# Substitutions in a minibinder against RimM

This site on ribosome maturation factor RimM posed a mixed chemical problem: a binder had to cover hydrophobic side chains while accommodating nearby charges and exposed loop backbone. Every structure and binding outcome here was computed from a modeled interface, not measured.

Target sequence: MAIENEKTNFYSVGRVKEAHGLRGELYVKLRSKRADWLEQIENVFLAKSEQGMEIKKFHLEKAKVHKEGLILKLKEISDRTQAEQCKGQFMLIPSSLLLTSDEKNYYFYEIQGFKVIDSKLGEVGVIKNFGSNGAQDLILVEGRFGEVDIPYIDEFIDKVDFKKREILMNLPEGLVELNVN

Starting binder, 74 residues: GRELLKERTITVPADLTPMEAFDELIDELNAMLEEIKKEQPELAAPVENGQMDIEQNGNTYTLRIYGPSEEDLQ

Structure prediction before any mutation:
Amino acid sequence: MAIENEKTNFYSVGRVKEAHGLRGELYVKLRSKRADWLEQIENVFLAKSEQGMEIKKFHLEKAKVHKEGLILKLKEISDRTQAEQCKGQFMLIPSSLLLTSDEKNYYFYEIQGFKVIDSKLGEVGVIKNFGSNGAQDLILVEGRFGEVDIPYIDEFIDKVDFKKREILMNLPEGLVELNVN
Amino acid sequence: GRELLKERTITVPADLTPMEAFDELIDELNAMLEEIKKEQPELAAPVENGQMDIEQNGNTYTLRIYGPSEEDLQ
């Protein structure tokens, strides 16, 4: 007889790349360029492995977006020497903060690596990254048409399928050809 | 595989936010890790290559610490 239980896991959102400055700030390079979960945290958890061994808790004082990551000021880390000791550690959050697999409520980084399938063109490619044209968010898709910047707006999105890791889209005719890089 | 080294079930208040619950689970997992190192000092170094796991059933959580895999030991 098997007993099924819900499994709560943690998720590595990034890795400490280097100390930042002289007062103990950390630069954490994120797995995705967006960190919507950041507003929900008061503590930062760092571990030496993605498997979560020896997880240490730090109190978050400040965070700001910087390049492809975050600059964090943690209360317990006061100088560059202490910050350098954190290099290589993984920043973990509970998976429940990601609200993953809710096809109506998800964060942009959750769809990195998803396949984009257009109703007319078929498979366009895989989401490699994200960008902006000033007015709209873009998904940067690489596949059989090369690299294509696609506006990620509700009008073009038919379905986001987390189980298949696919996004079905209805793109305007000619849009892919116009946005090839 | 990994060998299960310690397992503990705890119940947290049902009204905790996800971060508050996670904070308590991590505190307990770290306490379990320290117990392993104290009770079985020969595991203190190998367990650094182990794995922590959390299984939820409502507001009750089963916390597990596994040792290293054979690949980690090679």

A script made each variant by substituting binder residues in the parent, the best design up to that point.

## F22L, Q56N, Y61F

Phe22 in helix 1 lay against target Phe10, Phe45, Ile93 and Pro94. In the strands, Gln56 grazed target Glu6 and Tyr61 had no lasting contact. The variant was a poorer predicted binder. Leu22 traded target Ile93 for Leu97, Asn56 bonded to Glu6's backbone, and the pose shifted. Binder Met19 lost much of its packing, a possible cause.

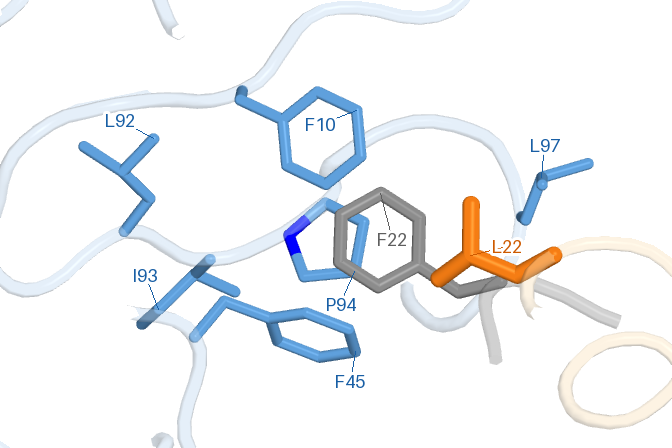
F22L (old side chain gray, new orange) with target residues in blue, including Phe10, Phe45 and Pro94. Dashes in these pictures mark polar contacts in a single prediction; a bond that most other predictions lack is treated as absent in the text.

## G50D, N57G

Loop residue Gly50 brushed target Gln51 and Met53, while Asn57 in strand 2 had no regular target partner. The model made binding far less likely and gave no reliable pose. The binder loop may have needed glycine's flexibility.

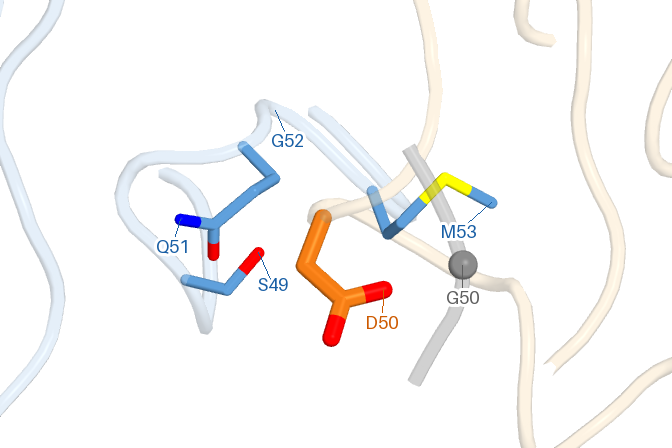
G50D overlaid on the parent's pose, near target Gln51, Gly52 and Met53.

## N57D

Asn57, with no lasting target contact, was changed alone. Predicted binding was about the same, and the parent stayed. Asp57 also remained off the interface, probably explaining why its charge mattered little.

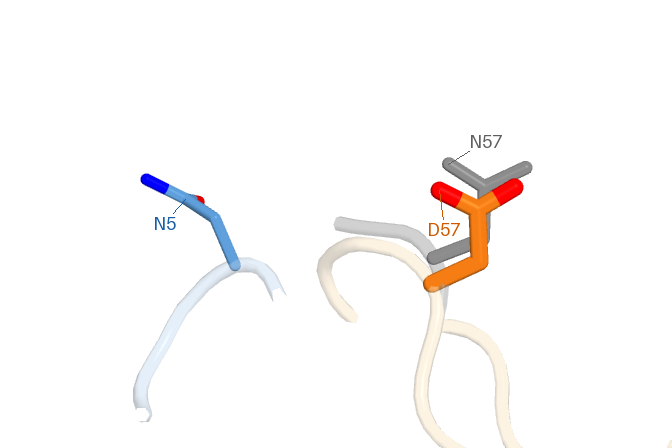
N57D with target Asn5.

## P18L, D23L

In helix 1, Pro18 touched target Leu97 and Asp23 formed a salt bridge with target Lys57. This variant was predicted to bind worse. Leu18 still met Leu97, and Leu23 reached target Asn43, Phe45 and Lys57. Losses elsewhere may have outweighed this: binder Phe22 left target Phe45 and Ile93, and binder Met52 lost its backbone hydrogen bond to target Gln51.

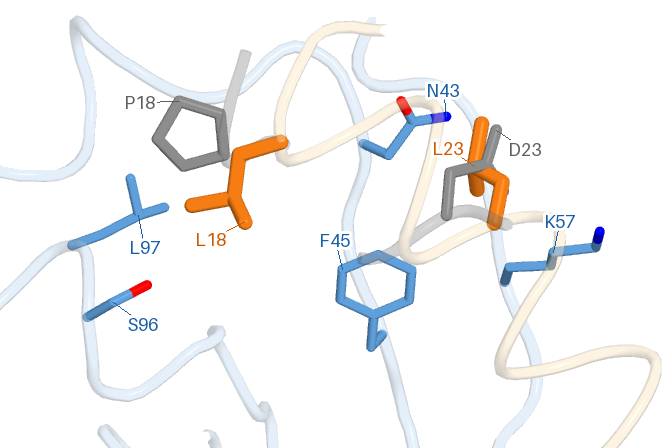
D23L and P18L with target Asn43, Phe45, Lys57 and Leu97.

## K37Y, G50Q, Q51Y

Lys37 in helix 1 paired with target Glu54, while binder Gly50 and Gln51 lay beside target Gln51. The result was a far poorer predicted binder that could not be placed reliably. Losing the salt bridge or the glycine might have been responsible.

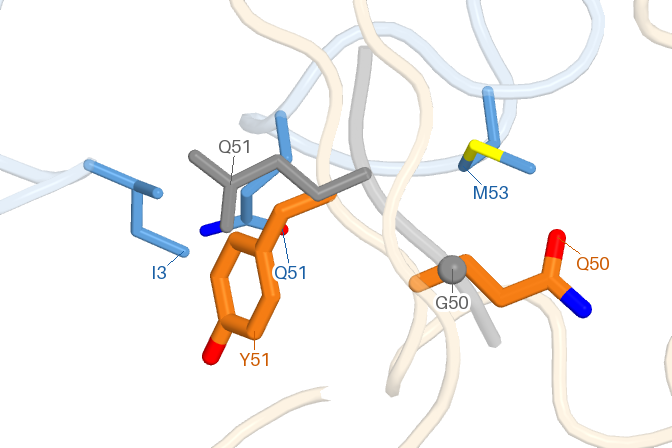
Q51Y and G50Q with target Ile3, Gln51 and Met53.

## D23S, Q51K

Asp23 paired with target Lys57, and binder Gln51 in strand 2 rested against target Gln51. Expected to be a stronger binder, this variant became the parent. Ser23 replaced the salt bridge with a hydrogen bond, and Lys51 kept the existing contact. These changes did not clearly explain the gain.

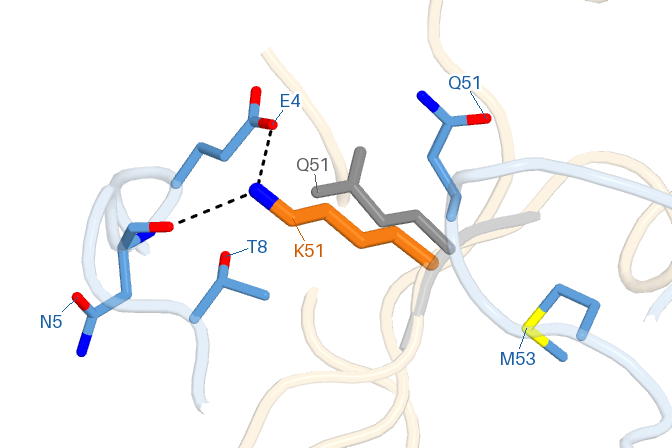
Q51K with target Glu4, Gln51 and Met53.

## F22Y, A45K, M52S

Phe22 covered the patch around target Phe10, and Ala45 in helix 2 had no lasting contact. Met52 in strand 2 lay against target Gly52 and Met53, its backbone bonded to target Gln51. The variant was predicted to bind better, and all three substitutions were carried forward.

Tyr22 retained target Phe10 and Pro94, while Lys45 stayed clear. Ser52 kept the backbone pairing and added hydrogen bonds to the backbone of target Gln51 and Gly52. A small hydroxyl plausibly suited this loop, though its contribution was not isolated.

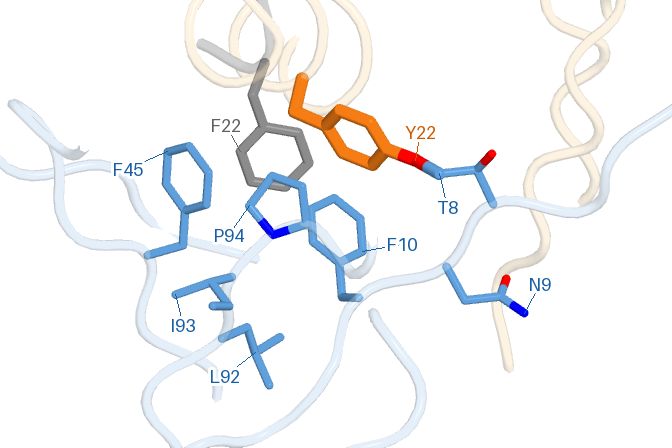
F22Y with target Phe10, Phe45, Ile93 and Pro94.

## S52N

Ser52 held the target loop through both backbone and side chain. Replacing it gave a poorer predicted binder. Asn52 bonded to target Gly52 but no longer to Gln51, suggesting that the longer amide fitted the loop less well.

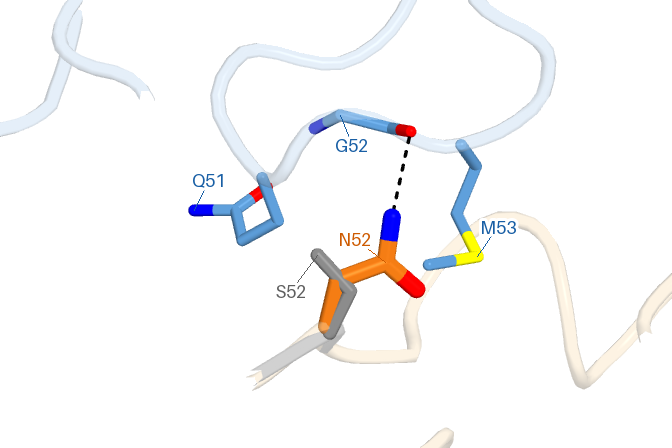
S52N, with the parent overlaid on the new pose, beside target Gln51, Gly52 and Met53.

## E20K, Y22F, K51Q

Glu20 in helix 1 sat near the similarly charged target Glu42, Tyr22 touched target Phe10 and Pro94, and Lys51 met target Gln51. Predicted binding was essentially unchanged, so the parent remained. Lys20 only grazed Glu42, binder Gln51 kept its partner, and Phe22 regained target Phe45 and Ile93. Lost contacts with target Lys57 and Phe10 elsewhere may have offset any benefit.

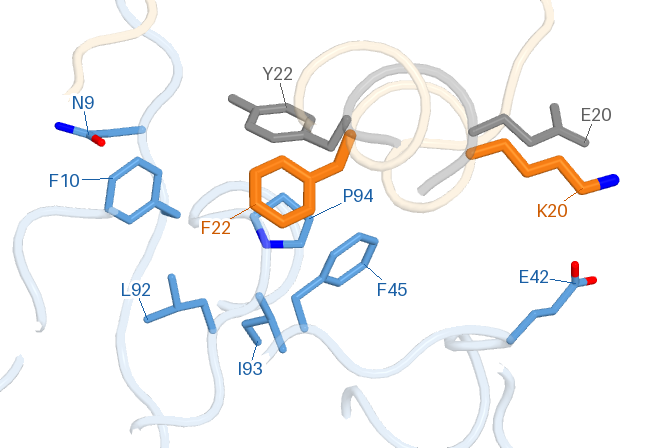
Y22F and E20K with target Phe10, Glu42 and Phe45.

## Y22M, E48R, Q56H

Tyr22 lay on target Phe10 and Pro94, Glu48 in helix 2 was near target Glu54, and Gln56 had no regular contact. By the model, this variant was less likely to bind. Yet Met22 added target Phe45, Arg48 removed a like-charge pairing, and His56 bonded to target Glu6. The contacts left the decline unexplained.

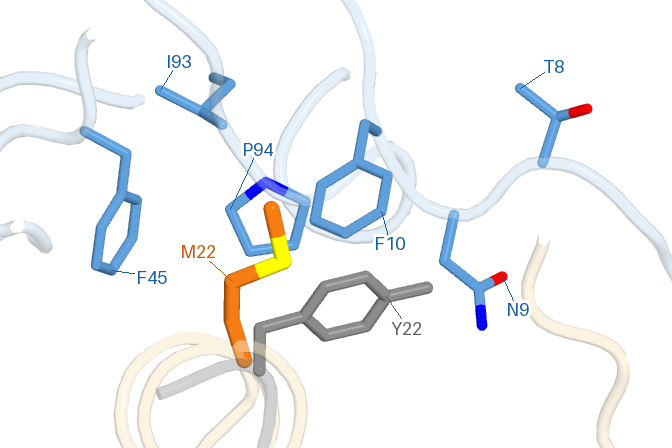
Y22M with target Phe10, Phe45 and Pro94.

## Y22W, L33W, G58R

Tyr22 met target Phe10 and Pro94, Leu33 in helix 1 met target Met53 and Glu54, and loop residue Gly58 lacked a target partner. The variant was expected to be a much weaker binder. Trp22 added target Asn9 and Phe45, Trp33 hydrogen-bonded to Glu54, and Arg58 stayed clear. The bulky rings perhaps disturbed helix 1, which lost contacts with target Lys57.

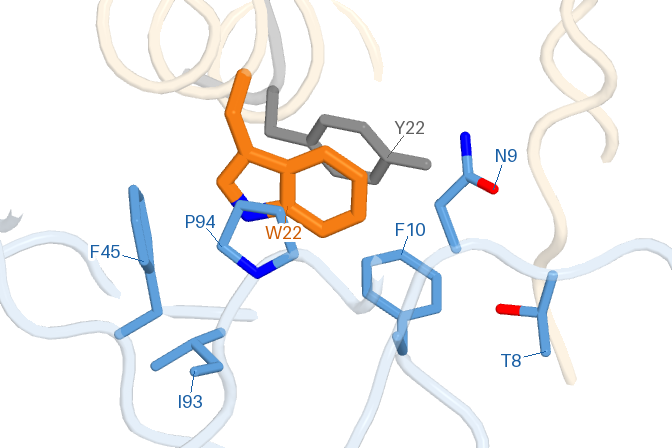
Y22W with target Asn9, Phe10, Phe45 and Pro94.

## E20T, D27N

Glu20 faced target Glu42, and Asp27 in helix 1 formed a salt bridge with target Lys57. This pair was predicted to bind far worse. Neither new residue held a target contact, and binder Ile26 also left Lys57. Since Glu20 had been replaced before without net harm, the lost salt bridge was the likelier cause.

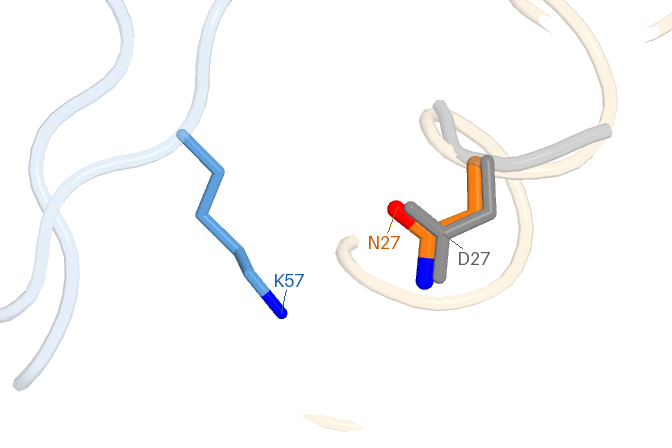
D27N with target Lys57.

## L29V, L33F, K37S

Along helix 1, Leu29 had no lasting contact, Leu33 touched target Met53 and Glu54, and Lys37 paired with Glu54. Binding became much less likely by the model, and no dependable pose emerged. Both variants lacking Lys37 fared this way, hinting that its charge mattered, although neither isolated it.

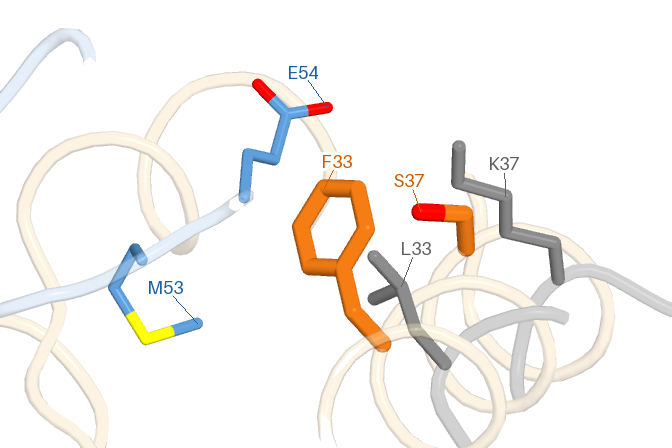
L33F and K37S with target Met53 and Glu54.

## K51Q, S52N

Lys51 and Ser52 both engaged target Gln51, and Ser52 also bonded to target Gly52. The variant was a far poorer predicted binder. Binder Gln51 kept its contact, while Asn52 touched target Met53 but again lost the bonds to target Gln51. The drop exceeded that of S52N alone, suggesting that Lys51 helped in this background.

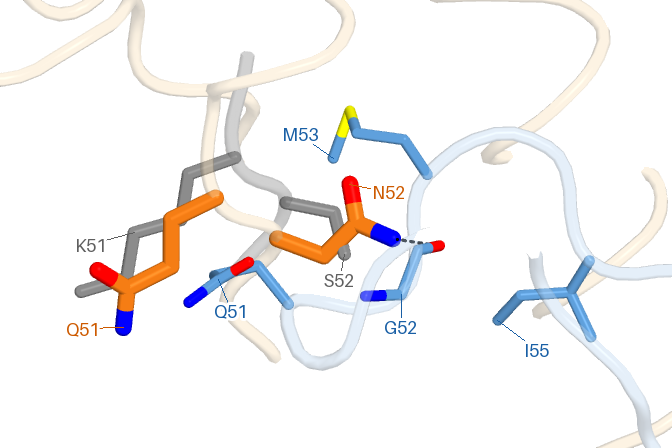
S52N and K51Q with target Gln51, Gly52, Met53 and Ile55.

## S52L, D53V

In strand 2, Ser52 bonded to the target loop and Asp53 lay against target Lys7. A much weaker binder was predicted. Leu52 kept the backbone pairing and reached target Phe10 but could form no side-chain hydrogen bonds. Val53 only brushed target Lys7 and Asn9. Either lost polar group could have mattered.

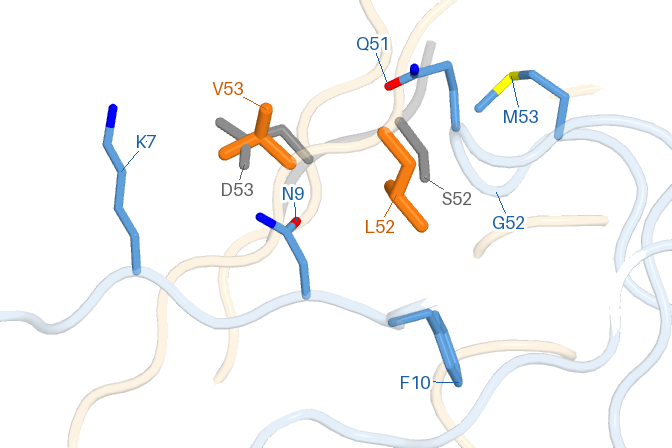
S52L and D53V with target Lys7, Phe10, Gln51 and Gly52.

## Y66L

Tyr66 in strand 3 had no lasting target contact. The variant was a better predicted binder and became the parent. Leu66 had no such contact either, so the effect was presumably indirect, perhaps through the binder's own packing.

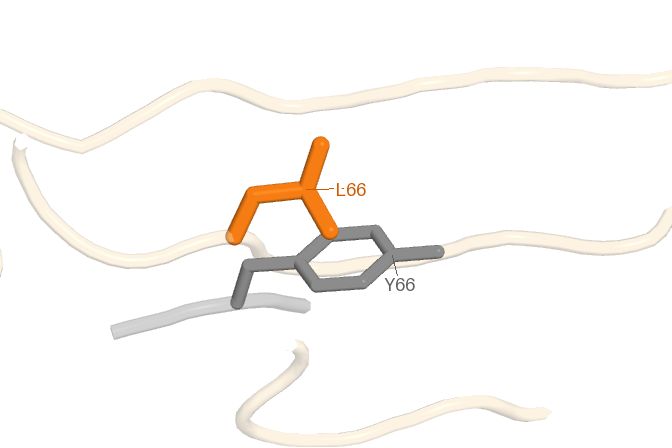
Y66L, with no target residue near enough to draw.

## The resulting design

The best design carried F22Y, D23S, A45K, Q51K, M52S and Y66L. It was predicted to bind far better than the start, with a confidently modeled interface.

Final sequence: GRELLKERTITVPADLTPMEAYSELIDELNAMLEEIKKEQPELAKPVENGKSDIEQNGNTYTLRILGPSEEDLQ

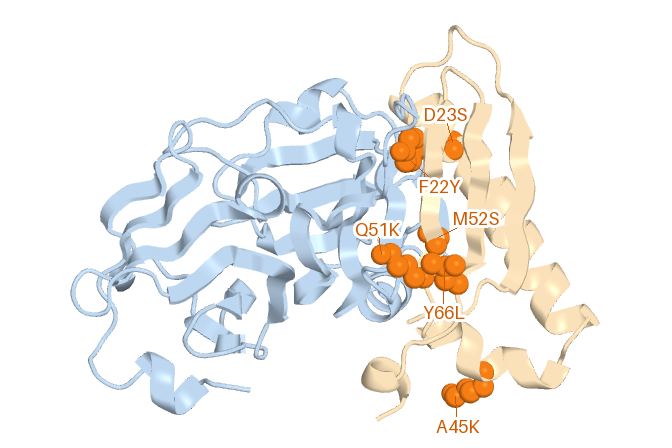
The final complex, with the target pale blue, the binder pale orange and substituted side chains as orange spheres.

## What the predictions favored

The predictions favored a hydrophobic face on helix 1. Binder Pro18, Met19, Tyr22 and Ile26 together covered target Phe10, Phe45, Pro94 and Leu97, while binder Leu33 met target Met53. Tyrosine or phenylalanine suited position 22; leucine, methionine and tryptophan appeared only in poorer variants, always alongside other substitutions.

Around that face, the favored chemistry was polar: binder Ser23 and Asp27 for target Lys57, Lys37 for target Glu54, and Asn30 for the backbone of target Ile55. At binder position 52, a small hydrogen-bonding serine suited the target loop, and asparagine alone lowered predicted binding.

Combined substitutions argued more tentatively against replacing binder Gly50, enlarging Leu33, or removing the charges of Asp27 and Lys37. Added contacts often failed to improve predicted binding, especially when existing hydrogen bonds were lost.